# Lecture Notes: Designing a Small Binder for a BamE-Domain Protein

Our target is the outer membrane protein assembly factor BamE domain-containing protein from Pseudomonadota. The binder is a 64-residue minibinder. Every structure and every outcome below is computed by a structure prediction model; nothing has been measured at the bench.

Target sequence: MRRLLTLLLGALTMLGLSGCDAVNMQDLKPGVSTGYDVRDKLGKPGIEWRNDDGSVTWEYTRQPEGTQCFMATIGPDNILKSLENVLTPQNFARVAPGWNRDQVRRLLGKPRSVQKFALKKEEVWDWRLPAEFSAEVFFNIHFDEDGKVTGTSRSTETKG

Starting binder sequence: MKVRVYDAPWLIKGDLVKRLRVYEDKRAIVEIKSDVSEEDYDYVVDYFKDYFDDDTEVTFERER

This is the structural model for those sequences.
Amino acid sequence: MRRLLTLLLGALTMLGLSGCDAVNMQDLKPGVSTGYDVRDKLGKPGIEWRNDDGSVTWEYTRQPEGTQCFMATIGPDNILKSLENVLTPQNFARVAPGWNRDQVRRLLGKPRSVQKFALKKEEVWDWRLPAEFSAEVFFNIHFDEDGKVTGTSRSTETKG
Amino acid sequence: MKVRVYDAPWLIKGDLVKRLRVYEDKRAIVEIKSDVSEEDYDYVVDYFKDYFDDDTEVTFERER
């Protein structure tokens, strides 16, 4: 069972390069699907966040190769409340100076990469976004040495 | 040539940098907003002087 599932997941990753599980997500219905159904379709989450209202939120990132990060919120009744991509302009605008790493990860999920700049003691997280024509696009969050957000930026990268 | 362009405002002292261009041939151009004071301009220069590797040439410009 686990070996066959691992082969299937591995094959999908190699074929697509970006995690493509739109078919599995179409089978998940808020208000109907259970937490078991979510784990059966999407697998083990990257992290679990426990919420004040007794619900839990599971992280299903498609970084580094993909451009999305899905968050599944499961109610205390074990029913899926929502399943949404969190890498959105609305969420990017919520990031504020002074936020810590956990607040950022809770909002946006696991980053594509973490880059550290020893001399300035700065850490930069980025997430891959959908490409714009021939340019790769990233959203960036900058942290100081205390792990506090100092700012955000958007970057693009093109090949010559 | 690859170029990575940041539409920044991540500096704590407000939104001082208009754009940062980082080229794979070891050049970086920091474009500073036109209405930035001389004091804040010097802050940006000081912030970026040690930000990149030693072999990176960093140039500072005001936007038009």

The chemical problem is a mixed surface. The site lies mostly on β-strands, with a few loops alongside. It offers greasy and aromatic residues (F117, V124, F138, V149), acids (D126, E122, E157), bases (R112, R154), and a run rich in serine and threonine from T150 to T158. A binder must satisfy polar groups and charges while still burying enough surface to hold on. Which of its side chains should do which job?

We change the binder step by step, always comparing a mutant with the current lead. The starting design is the first lead, and the model does not give it a pose we can trust.

## 1. D7S

If we introduce D7S, what we will see is steady predicted binding. Position 7 is in strand 1 of the binder. The substitution trades a negatively charged side chain for a small, neutral, polar one. Neither version has a reliable pose, so we cannot say what either residue does at the interface, and the contacts offer no explanation. The starting design remains the current lead.

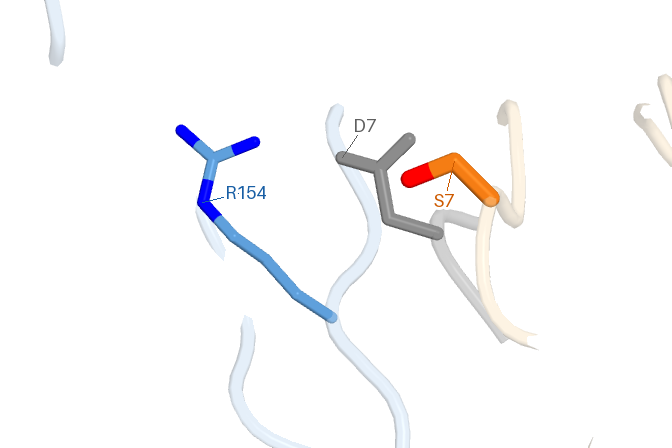
Close-up of the binder's D7S substitution, with the old side chain in gray, the new one in orange and target residue R154 in blue. Only one of the repeated predictions is pictured each time, with dashes for its possible hydrogen bonds; only those that persist from model to model count as bonds in the text.

## 2. Y47F

If this binder is edited by Y47F, it is predicted to bind the target just as strongly. Position 47 is in helix 2, and the substitution removes a single hydroxyl group while keeping the aromatic ring. Again there is no dependable pose before or after, so we cannot tell whether that hydroxyl has a partner on the target. The lead does not change.

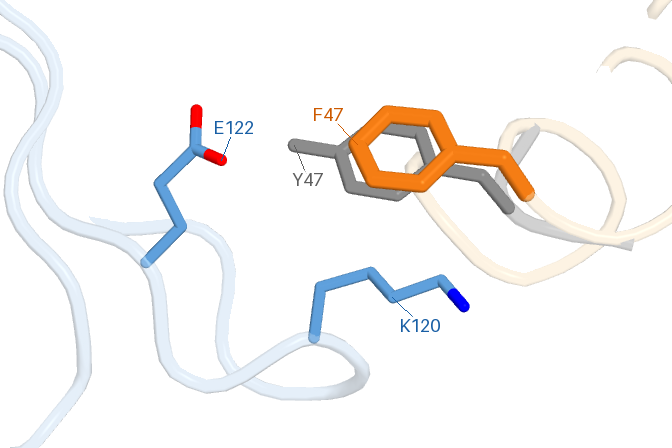
Close-up of the binder's Y47F substitution near target residues K120 and E122.

## 3. R4L/V5S

Carrying R4L/V5S, the binder is expected to bind worse than the starting design, which stays in the lead. Both positions are in strand 1. R4L swaps a long, positively charged side chain for a greasy one, while V5S swaps a greasy side chain for a small polar one. The poses are too uncertain to show which contacts are lost. Because the two substitutions arrive together, we cannot assign the loss to either.

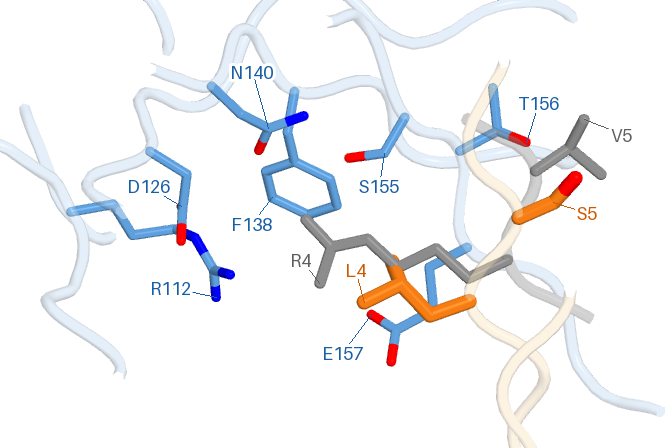
Close-up of the binder's R4L/V5S substitutions near target residues R112, D126, F138, N140, S155, T156 and E157.

## 4. P9N

For P9N, predicted binding to the target is higher. Position 9 is in the loop after strand 1. The proline has no trustworthy pose to describe, whereas the new asparagine makes a slight contact with the target's T152. Asparagine has a polar side chain that suits a polar neighbour such as threonine, which may help, though so light a contact is thin evidence. P9N is carried forward, and this mutant becomes the current lead.

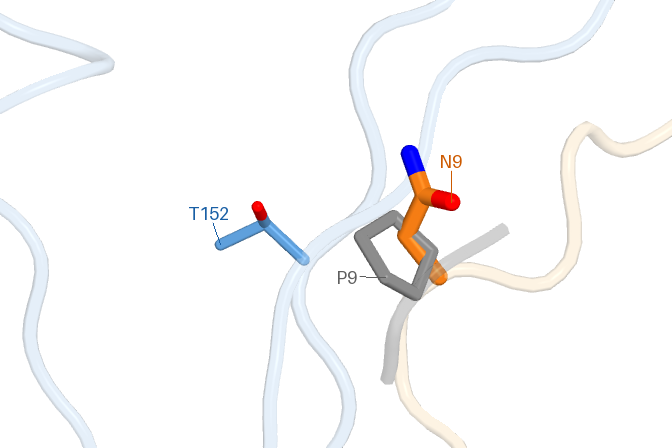
Close-up of the binder's P9N substitution near target residue T152.

## 5. R4L

After R4L, the predicted affinity for the target is lower. This is one half of an earlier pair, now tested alone on the new lead. There, the binder's R4 forms salt bridges with the target's D126 and E157 and packs against F138 and S155, although it also sits near the like charge of R112. With L4, the model no longer gives a reliable pose. The likely reason is charge: leucine cannot form a salt bridge with either acid. R4 stays, and so does the lead.

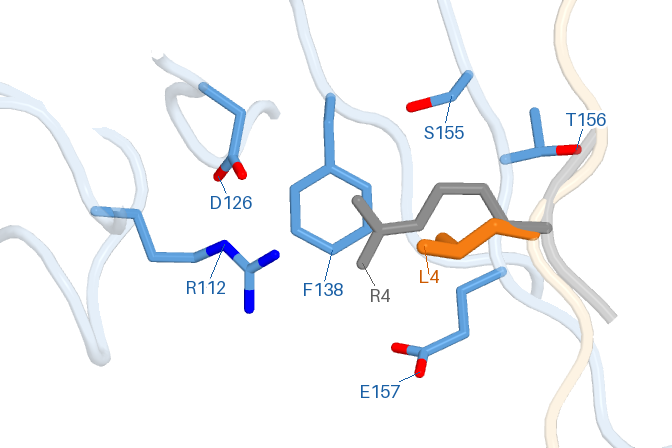
Close-up of the binder's R4L substitution near target residues R112, D126, F138, S155, T156 and E157.

## 6. L11G

Probably, L11G leaves the binder binding the target more tightly, as the model sees it. Position 11 is in the loop before helix 1. L11 has no lasting contact with the target, and G11 only grazes T150.

The changes elsewhere are mixed. The binder's R4 gains hydrogen bonds to N140 and S155 but loses its salt bridge with E157. A8 now packs against S153, while D7 gives up its packing there and W10 its packing against G151. These trades do not clearly explain the gain. L11G is carried forward into a new lead.

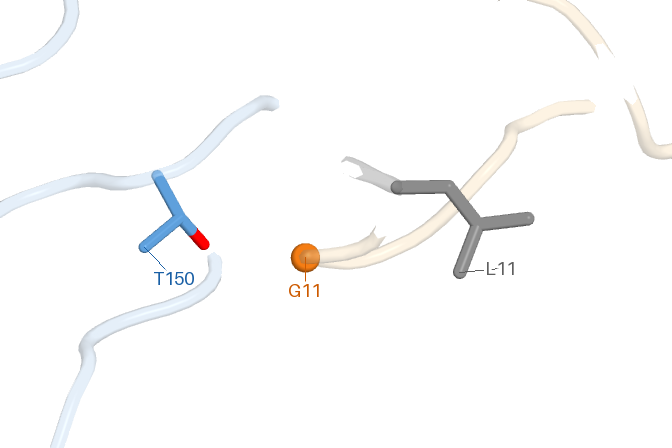
Close-up of the binder's L11G substitution, with the old binder laid onto the new pose, near target residue T150.

## 7. W10V

If we introduce W10V, what we will see is looser predicted binding. W10 sits in the same loop and packs against the target's F117, V124 and H142. V10 keeps only a light touch on S153. Elsewhere, the binder's F52 loses its packing against F117, while R4 gains packing against E157. Size is the plausible reason: valine is much smaller than tryptophan and has no aromatic ring, so it covers less of this greasy patch. We keep W10 and the current lead.

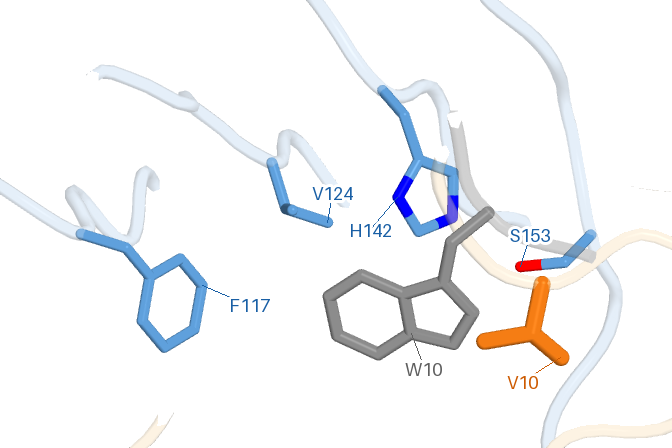
Close-up of the binder's W10V substitution near target residues F117, V124, H142 and S153.

## 8. A8F

If the current lead is edited by A8F, it is predicted to bind the target far more strongly. Position 8 is near the end of strand 1. A8 packs against the target's S153; F8 keeps that contact and adds H142.

Its neighbour N9 also gains, with a backbone-to-backbone hydrogen bond, a side-chain hydrogen bond and packing, all with T152. There are costs: D7 loses its contacts with R154, and W10 its packing against F117. We can infer that the large aromatic side chain covers surface that alanine is too small to reach. A8F is carried forward, and this mutant is the new lead.

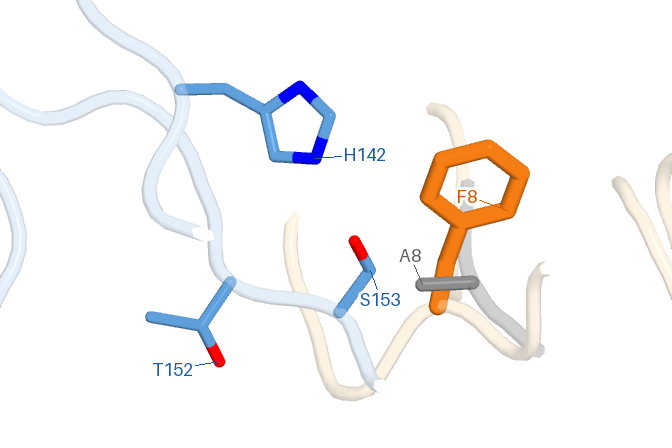
Close-up of the binder's A8F substitution near target residues H142, T152 and S153.

## 9. F8L

Carrying F8L, the binder is predicted to bind far worse than the current lead. F8 packs against the target's H142 and S153. L8 stays close to both, and to T152, but its contacts are slight. Leucine is greasy too, so greasiness alone does not seem to be enough here; the larger, flat aromatic ring probably matters. F8 is retained.

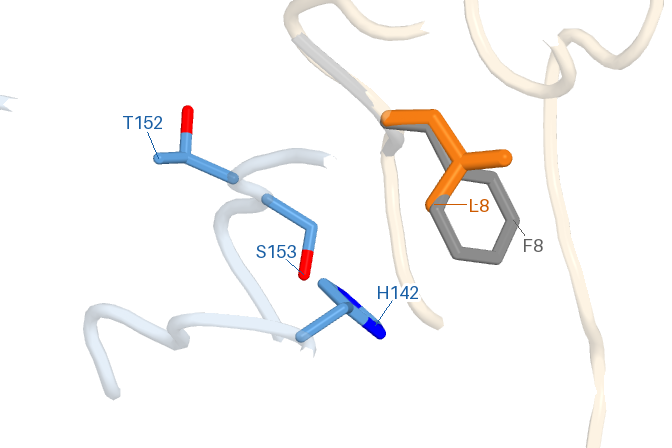
Close-up of the binder's F8L substitution near target residues H142, T152 and S153.

## 10. F8V

For F8V, predicted binding to the target is far lower. V8 makes only faint contact with T152 and S153, and F8's packing against H142 is gone.

The losses reach beyond the edited position. W10 no longer packs against V149, K13 loses its salt bridge with E122, and Y51 loses its packing against E122. Valine is smaller still than leucine, which fits the idea that this position needs bulk. The lead is unchanged.

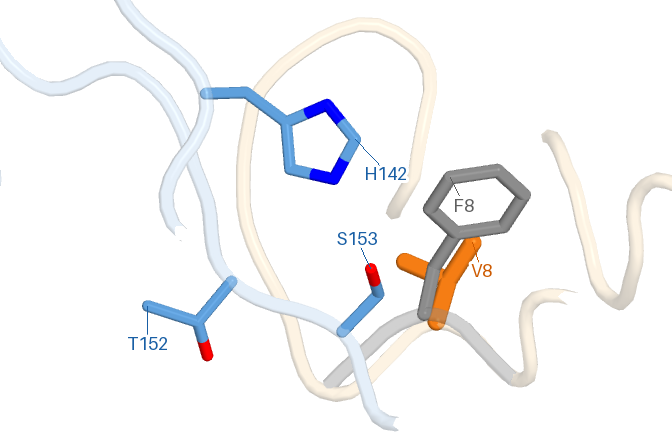
Close-up of the binder's F8V substitution near target residues H142, T152 and S153.

## 11. R4Q

After R4Q, the predicted affinity for the target is lower. In the current lead, R4 forms a salt bridge with D126, hydrogen-bonds to N140 and S155, and packs against F138 and S155, all while close to R112. Q4 packs only against E157.

W10 gains packing against V95, but F8 loses its packing against H142. Glutamine is polar yet uncharged, so it cannot replace the salt bridge, and that is the likeliest cause. R4 stays in the lead.

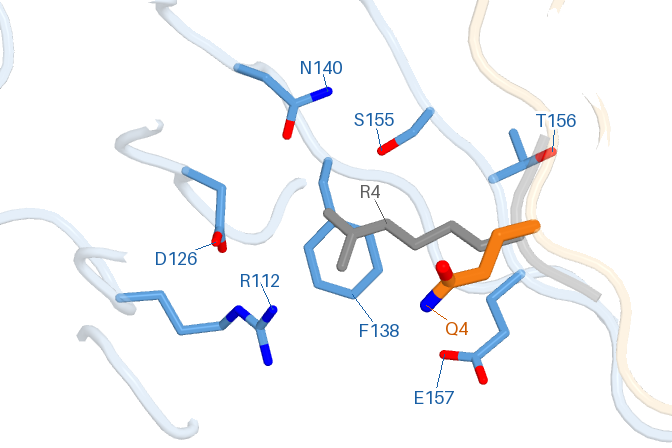
Close-up of the binder's R4Q substitution near target residues R112, D126, F138, N140, S155, T156 and E157.

## 12. V3P/Y47N

Probably, V3P/Y47N leaves the binder binding the target less tightly, according to the prediction. V3, in strand 1, shares a backbone-to-backbone hydrogen bond with the target's T158; P3 merely brushes T156. Y47, in helix 2, packs against K120, hydrogen-bonds to it through its own backbone, and also hydrogen-bonds to E122. N47 holds no lasting contact.

M1 also loses its backbone pairing with G160, and Y51 loses its contacts with F117 and E122. The binder's E24 now sits near the like charge of E157. Proline lacks the backbone N–H that strands use in pairing, a plausible part of the loss, but the two substitutions are not separated. Neither is kept.

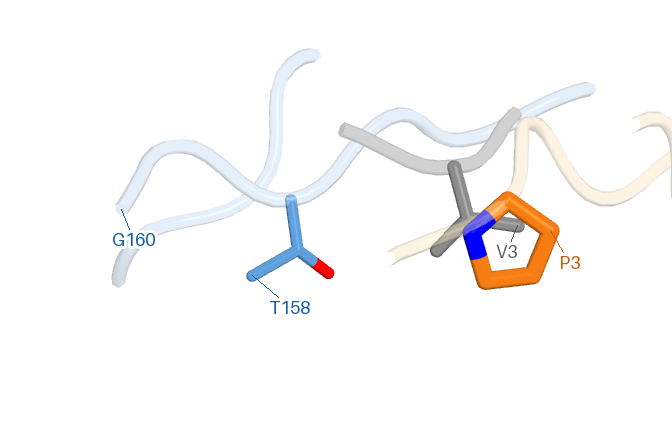
Close-up of the binder's V3P substitution near target residues T158 and G160.

## 13. V3Y/F8N

If we introduce V3Y/F8N, what we will see is far looser predicted binding. V3 brings its backbone pairing with T158 to the lead, and F8 its packing against H142 and S153. With Y3 and N8 in place, the model offers no pose to rely on, so we cannot list what replaces those contacts. Losing the aromatic ring at position 8 may well contribute, since asparagine is small and polar, but the share due to V3Y is unknown. The lead stands.

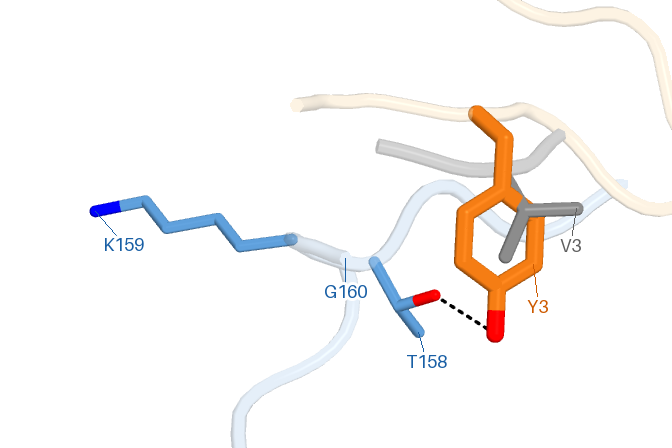
Close-up of the binder's V3Y substitution near target residues T158, K159 and G160.

## 14. D7E/D54P

If the current lead is edited by D7E/D54P, it is predicted to bind the target more strongly. At position 7 in strand 1, D7 and E7 make the same contact: a backbone-to-backbone hydrogen bond with the target's R154. Position 54 is in a loop and has no lasting contact with the target as either aspartate or proline.

The contacts therefore do not explain the gain, and we cannot say which substitution brings it. Both are carried forward, and the double mutant becomes the current lead.

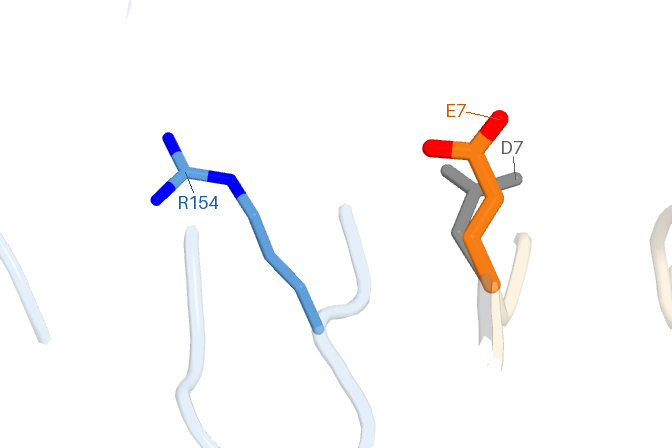
Close-up of the binder's D7E substitution near target residue R154.

## 15. I12P

Carrying I12P, the binder is expected to bind worse than the current lead. Position 12 is in helix 1, where I12 has no lasting contact with the target; P12 lightly touches T150. A small new contact thus comes with a worse result. The cause may lie inside the binder, since proline tends to disturb helices. I12 is kept.

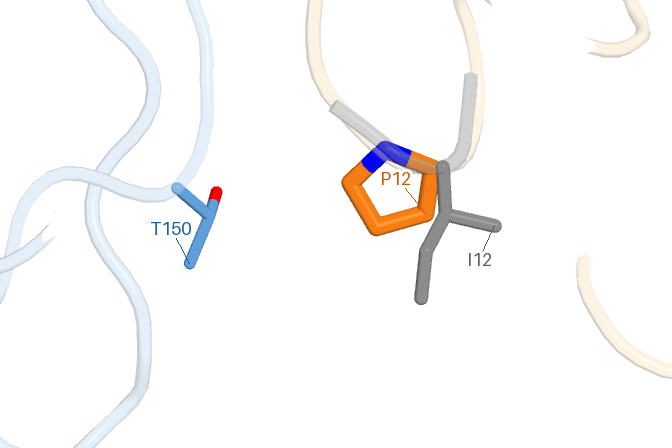
Close-up of the binder's I12P substitution near target residue T150.

## 16. F8H

For F8H, predicted binding to the target is far lower. H8 still packs against S153 and now against R154, but it no longer reaches H142. W10 picks up packing against H142, and P54 packs against L119. Against this, N9 loses both its hydrogen bonds and its packing with T152.

Histidine is aromatic, but it is smaller and more polar than phenylalanine, so an aromatic ring alone does not appear to be sufficient. The lead keeps F8.

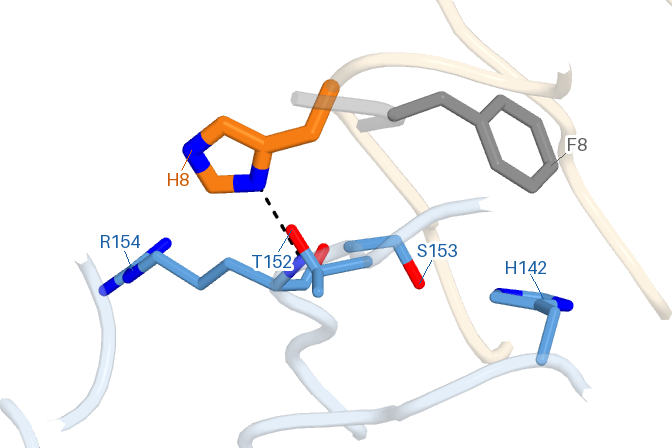
Close-up of the binder's F8H substitution near target residues H142, T152, S153 and R154.

## 17. R64Q

After R64Q, the predicted affinity for the target is about the same. Position 64 is the binder's last residue, in a loop. Neither the charged arginine nor the neutral glutamine makes a lasting contact with the target. Removing a charge that has no partner would be expected to matter little, and the prediction agrees. The current lead is unchanged.

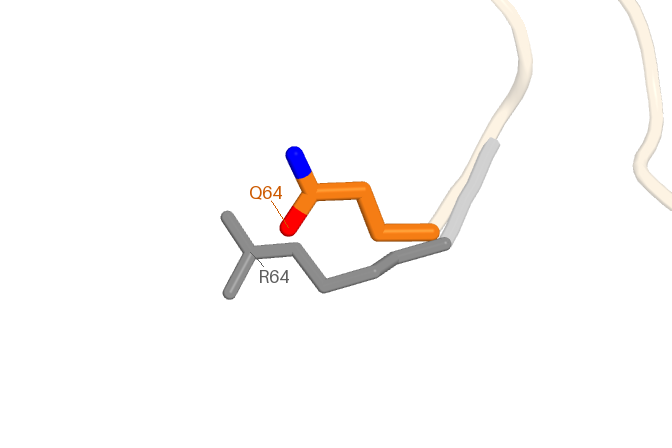
Close-up of the binder's R64Q substitution, where no target residue is close enough to be drawn.

## 18. N9P

Probably, N9P leaves the binder binding the target far less tightly in the model's estimate. In the lead, N9 shares a backbone-to-backbone hydrogen bond with T152, makes a further hydrogen bond to it, and packs against T152 and S153. P9 has only light contact with those two residues.

F8 also loses its packing against H142, and W10 its packing against A96 and V149. Proline has neither asparagine's polar side chain nor a backbone N–H, which likely explains the lost hydrogen bonds. N9 remains.

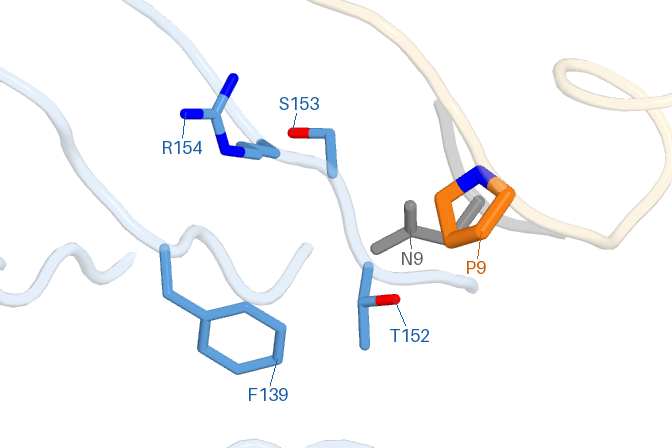
Close-up of the binder's N9P substitution near target residues F139, T152, S153 and R154.

## 19. R4Y

If we introduce R4Y, what we will see is looser predicted binding. R4 again holds a salt bridge with D126, hydrogen bonds to N140 and S155, and packing against F138, S155 and E157, despite R112 nearby. Y4 keeps only the packing against E157, and the binder's Y6 loses its packing against N140. Tyrosine is large and can hydrogen-bond, but it carries no positive charge to pair with D126, which probably counts against it. The lead keeps R4.

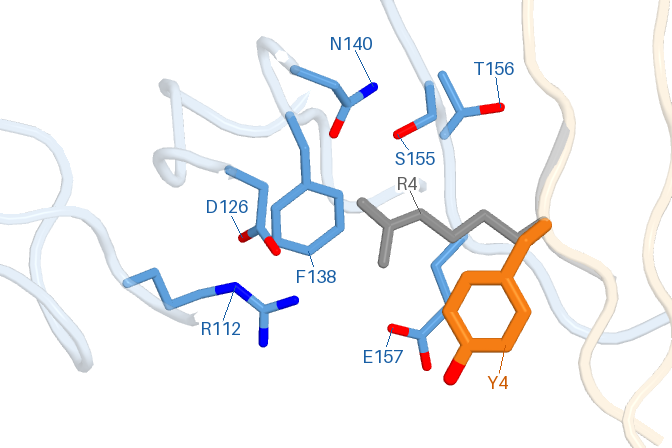
Close-up of the binder's R4Y substitution near target residues R112, D126, F138, N140, S155, T156 and E157.

## The best design

The overall best is the D7E/D54P mutant, which also carries P9N, L11G and A8F. It is predicted to bind far better than the starting design, and its modelled interface is confident.

Final binder sequence: MKVRVYEFNWGIKGDLVKRLRVYEDKRAIVEIKSDVSEEDYDYVVDYFKDYFDPDTEVTFERER

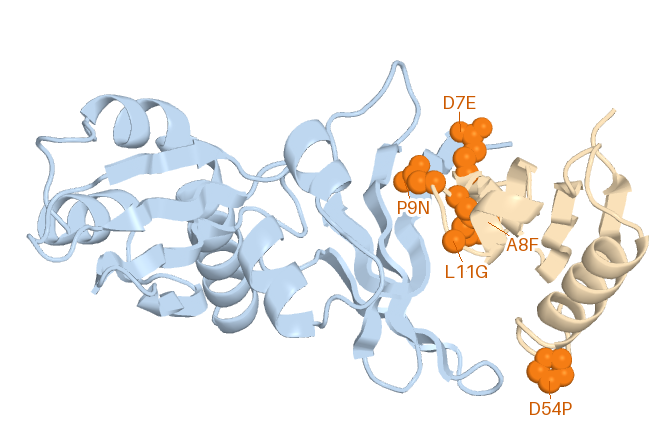
The whole final complex, with the target in pale blue, the binder in pale orange and the side chains that differ from the start shown as orange spheres.

## What this target wants from a binder

The predictions favor a binder whose first strand pairs with the target's strand. In the final model, the backbones of M1, V3, V5, E7 and N9 hydrogen-bond with those of G160, T158, T156, R154 and T152. Proline is a poor prospect in this stretch: N9P is predicted to be far worse, and V3P appears in a losing pair, though its own effect is not isolated.

Position 8 calls for a large, greasy aromatic side chain beside H142 and S153. Alanine, leucine, valine and histidine all fare much worse than phenylalanine in direct comparison. Position 4 calls for a long, positively charged side chain that can meet D126 while also reaching N140, S155 and F138. Leucine, glutamine and tyrosine each lose ground there, so neither greasiness, polarity nor size seems to replace the charge.

Position 9 favors asparagine, whose polar side chain suits T152. Position 10 favors a broad aromatic side chain; in the final model, W10 lies across A96, P97 and V149 to T152, and valine is predicted to be weaker. Glycine is preferred to leucine at position 11, for reasons the contacts leave open.

Some advice must stay tentative. Y47 touches K120 and E122, yet Y47F changes little in the starting design, where the pose is unreliable, and Y47N is tested only alongside V3P. The gain from D7E/D54P cannot be divided between its parts. Finally, residues away from the interface still deserve care: proline in helix 1 is predicted to hurt, while the chain's last residue appears free to change from arginine to glutamine.